# Reshaping a nanobody against an InsJ-like helix-turn-helix protein

The surface covered by this nanobody spans helices and adjoining loops, where aromatic and aliphatic side chains lie among charged ones. It belongs to the insertion element IS150 protein InsJ-like helix-turn-helix domain-containing protein from Eubacteriales.

Target sequence: MPKGKPNKKYTGEFKQKVVETIQANKLSYSEATRIYDIRDIGIIHRWERIYLEEGPEGLYVERRGRACSVNGVIDL

Starting nanobody: QVQLVESGGGSVQAGGSLRLSCVASGDTSNIFMMGWFRQAPGKEREGVAALKVWTGRTYYADSVKGRFTVSLDNAKNTVYLQMNSLKPEDTALYYCAARGFSRDLGFRPENMNYWGQGTQVTVSA

Structure prediction before any mutation:
């Protein structure tokens, strides 16, 4: 059974699941943050841009050595 | 299709502990929440503990907070319910349940897609 990452980092698999669920169900970003326990709508917006521009493979690429300093915040 | 199989039920004296297991098999890729319900004789089935499988966030009925812990082992596709400080009123048939995506995140029997067969927990005074 697939499971999302601990609350500091998200896997490409989780990002893809979130974006594809939004698209399949016409979710708002606000709904998606509540469903997936994501604190920042901007993170989802970034994932969707990557998905649309690069396809799902772009979500599996580690970008910049950024740190996640709070629970649920994505390190991009 | 998903199959859920519970185990770990039994009899224990008040104050004791039990750990229930629920092994999920089949196509589990669309499961969003899993957890435990219970039904005592003459009562309605009630939610006990749940977790979101993608995030690990947990939820508990007020009557079991601080005593029960739900957890997930992804490698084994197994959800556990650790029950400590058991009381006679915890006596019930315990069911594992799972649900797919929905905007309504309520952990209620009518929202569940899959059910286990149940495992009996009996707590004597």

All structures, and the effects of all mutations, were inferred by computation rather than measured. Residues are numbered sequentially along each chain, not by an antibody scheme.

## Design 1: I31L, F101Y and R103P

The predicted affinity conferred by I31L, F101Y and R103P fell far below that of the starting nanobody. In the binder's CDR3 loop, Phe101 had rested against target Thr21, Asn25, Leu27 and Ile35, and Arg103 had paired with target Glu31. Ile31, in CDR1, had no stable partner. The variant could not be placed reliably, and the three effects could not be separated.

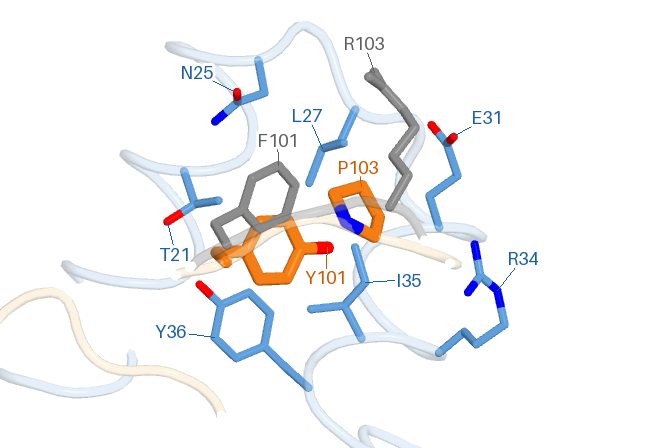
F101Y and R103P overlaid on the earlier pose, with old side chains gray, new ones orange and target residues, including Leu27, Glu31 and Ile35, blue. Here and below, any dashes link polar atoms that lie close in one sampled model; the text counts only contacts that most of the models share.

## Design 2: R103Y

Predicted binding under R103Y alone was severely impaired. Besides its salt bridge to target Glu31, the arginine had lain against Leu27 and hydrogen-bonded to the backbone of Asn25 and Lys26. No trustworthy arrangement emerged with tyrosine, probably because it lacks arginine's charge and array of hydrogen-bond donors.

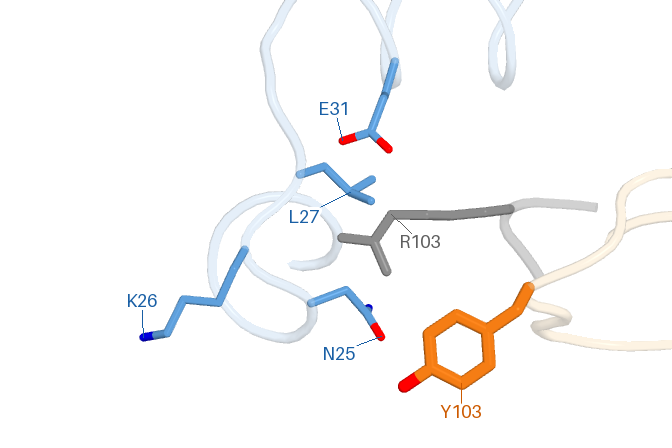
R103Y overlaid on the earlier pose, near target Asn25, Lys26, Leu27 and Glu31.

## Design 3: N30D

Next to the starting nanobody, the N30D variant was predicted to bind better. Asn30, in CDR1, had hydrogen-bonded to target Lys17, whereas aspartate only grazed it. The gain may reflect attraction between opposite charges, which needs no tight contact. This became the best design so far.

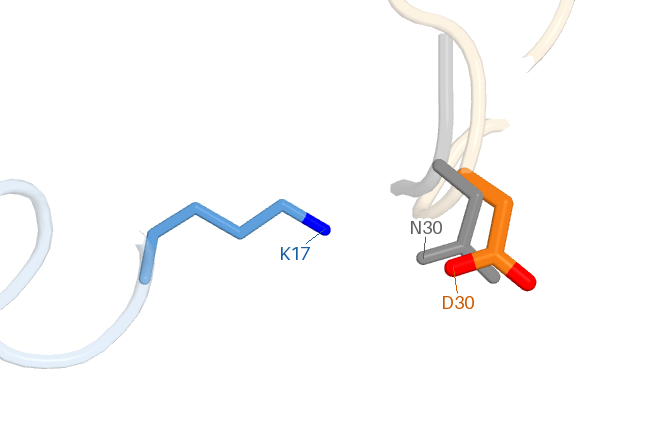
N30D beside target Lys17.

## Design 4: S29W

With S29W in place, the nanobody was predicted to outbind the best design so far. Ser29, in CDR1, had scarcely reached target Lys17. Tryptophan lay against Gln16 and Lys17, and its backbone hydrogen-bonded to Lys17.

The binder shifted, losing the hydrogen bond from its Lys52 to the target's Arg34 backbone, along with the packing of its Arg103 and Leu105 against target Leu27 and Ile35, respectively. The surface buried by the large ring plausibly outweighed these losses. S29W was carried forward with N30D.

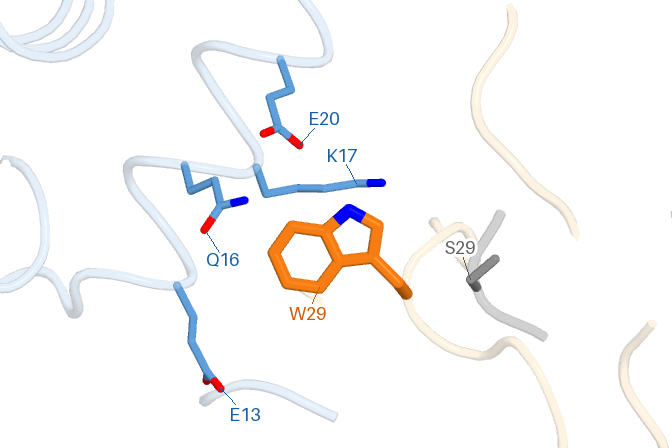
S29W near target Glu13, Gln16, Lys17 and Glu20.

## Design 5: G106D

The computed affinity conferred by G106D roughly equalled that of the best design so far. Neither glycine nor aspartate at this CDR3 position held a lasting contact, although binder Arg103 regained its packing against target Leu27. The mutation was set aside.

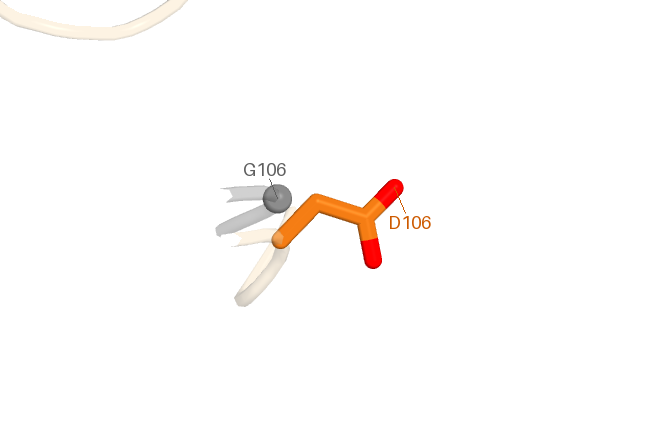
G106D, with no target residue near enough to show.

## Design 6: W54R

Modelled binding under W54R was greatly weakened. Trp54, in CDR2, had nestled against target Glu13, Phe14, Lys17 and Tyr36, and the variant had no dependable placement. A flexible, charged side chain probably substitutes poorly for a broad ring on this partly aromatic patch. Trp54 stayed.

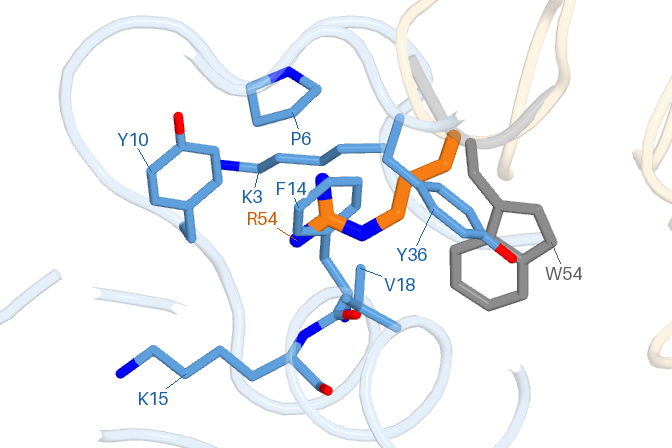
W54R overlaid on the earlier pose, near target Tyr10, Phe14, Val18 and Tyr36.

## Design 7: V53G, R57T and F101V

Compared with the best design so far, the variant carrying V53G, R57T and F101V was predicted to bind far worse. In CDR2, Val53 had no regular contact, but Arg57 had formed a salt bridge with target Asp37. Removing that charge, shrinking binder Phe101 or loosening the loop with glycine could each have hurt. The modelled complex was too uncertain to say more.

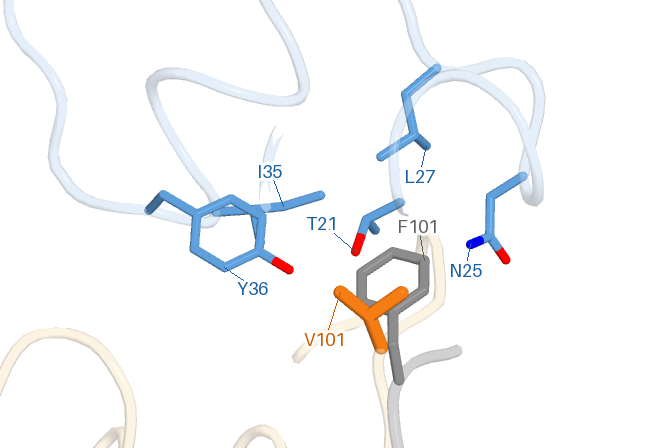
F101V near target Thr21, Asn25, Leu27 and Ile35.

## Design 8: G56N

With G56N in place, the nanobody was predicted to roughly match the best design so far. Although its CDR2 neighbours engaged target Asp37, position 56 made no consistent contact as either residue. Glycine was retained.

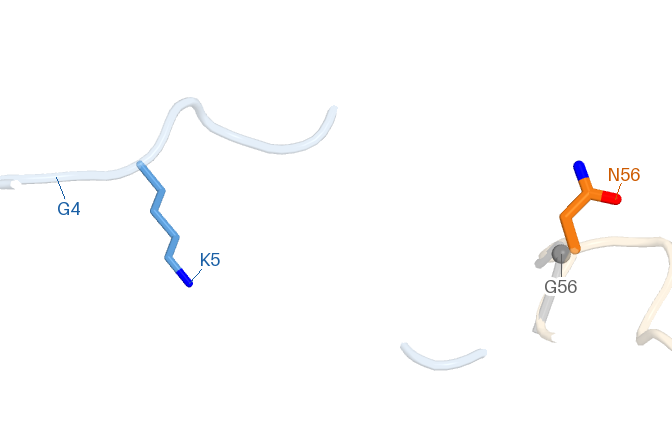
G56N near target Gly4 and Lys5.

## Design 9: F32W

The predicted affinity conferred by F32W trailed that of the best design so far. Both rings at this CDR1 position packed against target Ile35 and Tyr36. However, target Asp37 lost its salt bridge with binder Lys52, and its hydrogen bond and packing with binder Thr55. The extra bulk may have disturbed the neighbouring loop, a reason to look beyond the mutated residue.

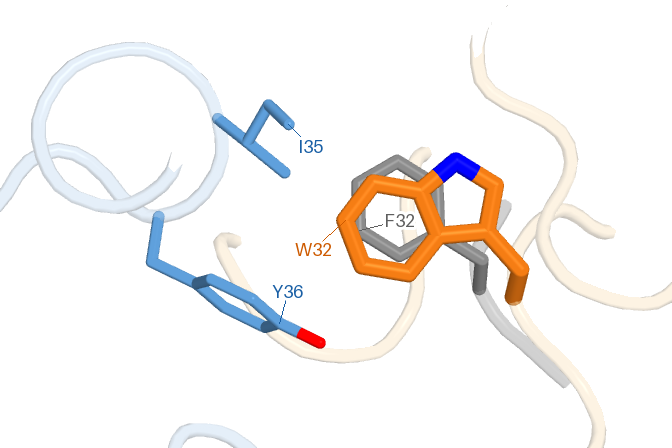
F32W beside target Ile35 and Tyr36.

## Design 10: D104H

Computed binding under D104H was essentially preserved. Neither side chain at this CDR3 position steadily engaged the target. The binder moved, giving up its Lys52 salt bridge and Thr55 hydrogen bond to target Asp37, and its Arg103 hydrogen bond to the target's Lys26 backbone. The contacts do not explain why this cost so little. The mutation was not adopted.

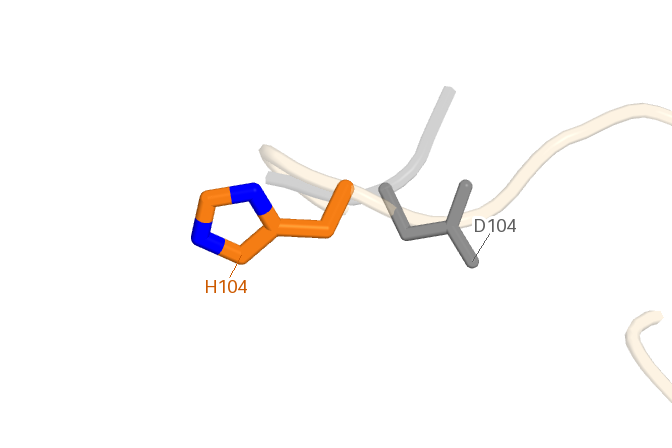
D104H, with no target residue close enough to draw.

## Design 11: D30S, I31F and F32H

Next to the best design so far, the variant with D30S, I31F and F32H was predicted to bind worse. Binder Asp30 had by now formed a salt bridge with target Lys17, which serine merely brushed. Binder His32 still met target Tyr36 but lost Ile35, while position 31 remained unengaged. Losing either the charge pair or the nonpolar packing could account for the decline.

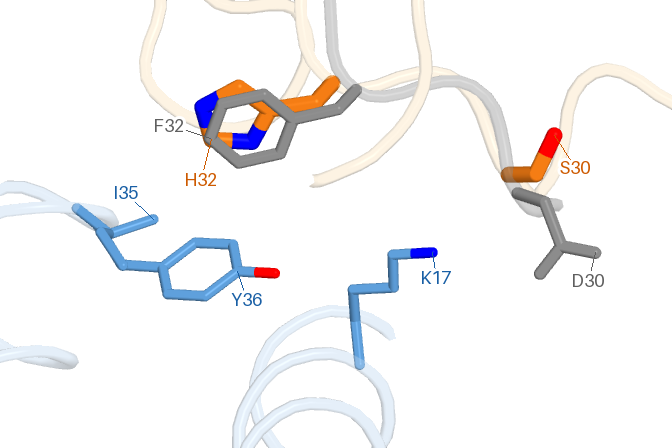
F32H and D30S near target Lys17, Ile35 and Tyr36.

## Design 12: D30Y, T55K and R57Y

With D30Y, T55K and R57Y in place, the nanobody was predicted to fall far short of the best design so far. Binder Asp30 had paired with target Lys17, while binder Thr55 and Arg57 had held target Asp37. No reliable pose remained. Replacing well-matched polar partners together was a likely cause, though no mutation was isolated.

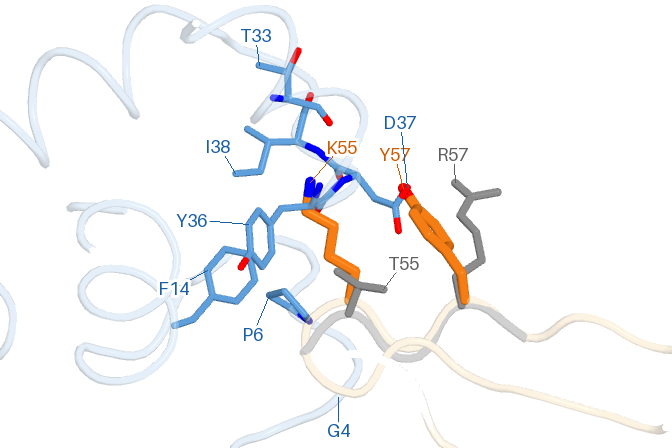
T55K and R57Y overlaid on the earlier pose, near target Phe14, Tyr36 and Asp37.

## Design 13: R103H

The modelled affinity conferred by R103H lay far below that of the best design so far. The variant's placement was uncertain. Histidine is shorter than arginine and mostly neutral, so, like tyrosine, it probably could not link target Glu31 with the backbone of Asn25 and Lys26.

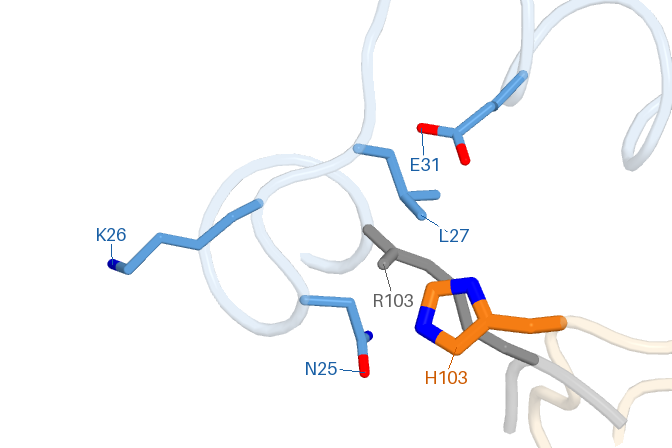
R103H near target Asn25, Lys26, Leu27 and Glu31.

## Design 14: V53L, W54M and R57H

Predicted binding under V53L, W54M and R57H was sharply impaired. In CDR2, Leu53 made no stable contact, Met54 touched the same residues as tryptophan, and His57 leaned on target Asp37 without a salt bridge. The binder shifted, and its Trp29 gained a hydrogen bond to target Glu20, but its Lys52 and Thr55 lost their bonds to Asp37. A looser grip on that acid may have contributed, as may methionine's smaller surface.

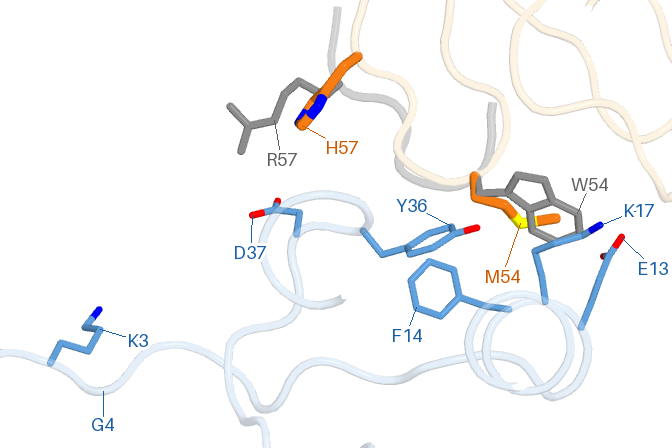
W54M and R57H near target Glu13, Phe14, Lys17, Tyr36 and Asp37.

## Design 15: T55S, D104H and G106D

Compared with the best design so far, the variant carrying T55S, D104H and G106D was predicted to bind better. Binder Ser55 kept threonine's hydrogen bond and packing with target Asp37 but no longer rested on Tyr36. In CDR3, His104 just reached target Arg34, and Asp106 had no steady partner.

Elsewhere, binder Phe32 gained packing against target Lys17, while binder Lys52 and Arg103 recovered their contacts with the target's Arg34 backbone and Leu27, respectively. D104H and G106D had each been neutral alone, suggesting that either the smaller serine or the combination helped the loops settle. All three were carried forward.

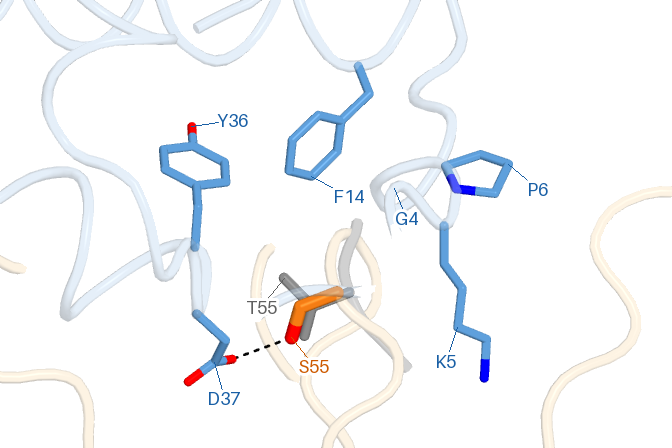
T55S near target Phe14, Tyr36 and Asp37.

## Design 16: S55F, F101Y and R103T

With S55F, F101Y and R103T in place, the nanobody was predicted to underperform the best design so far by a wide margin. The mutations removed the hydroxyl bonded to target Asp37, added one at the largely nonpolar patch around Leu27 and Ile35, and deleted the charge facing Glu31. Any of these might have mattered, and no convincing pose was found.

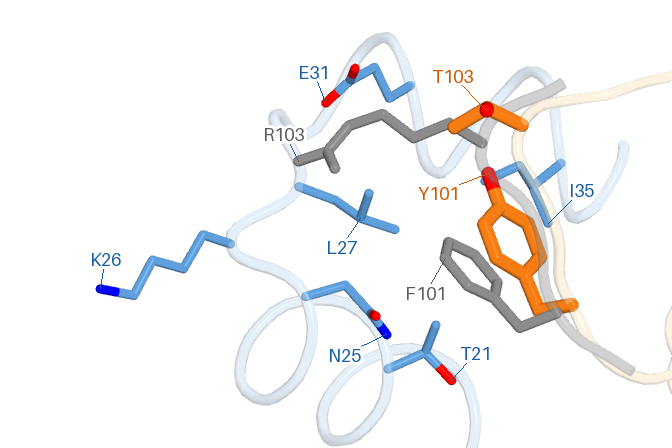
F101Y and R103T overlaid on the earlier pose, near target Asn25, Leu27, Glu31 and Ile35.

## The final design

Design 15 was the best overall, combining S29W, N30D, T55S, D104H and G106D. It was predicted to bind far better than the starting nanobody, with moderate confidence in the modelled interface.

Final sequence: QVQLVESGGGSVQAGGSLRLSCVASGDTWDIFMMGWFRQAPGKEREGVAALKVWSGRTYYADSVKGRFTVSLDNAKNTVYLQMNSLKPEDTALYYCAARGFSRHLDFRPENMNYWGQGTQVTVSA

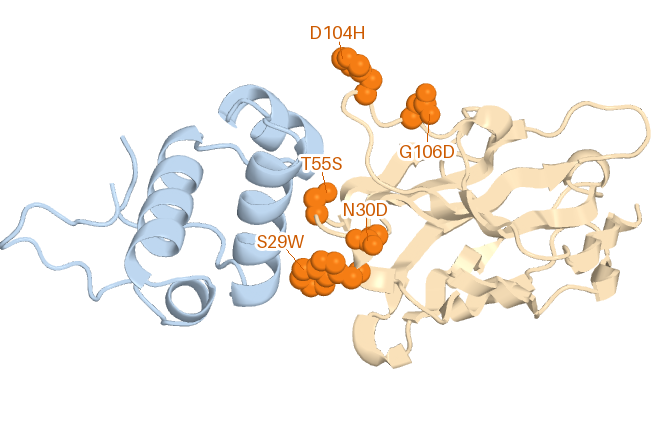
The final complex, with the target pale blue, the binder pale orange and the mutated side chains as orange spheres.

## What this target wants from a binder

In CDR1, the predictions favor surrounding target Lys17 with tryptophan at position 29 and aspartate at 30. At 32, phenylalanine suited target Ile35 and Tyr36 better than the bulkier tryptophan.

In CDR2, they favor Trp54 against target Phe14 and Tyr36, and a cluster of binder Lys52, Arg57 and a small hydroxyl side chain at 55 around target Asp37. In CDR3, they favor Arg103 reaching target Glu31 and the nearby backbone. Binder Phe101, over target Leu27 and Ile35, also seems worth keeping, although it, like Arg57, was only changed alongside other residues.

The predictions argue most clearly against replacing binder Arg103 or putting arginine at 54, and more tentatively against bulk at 55 or removing the positive charges facing target Asp37.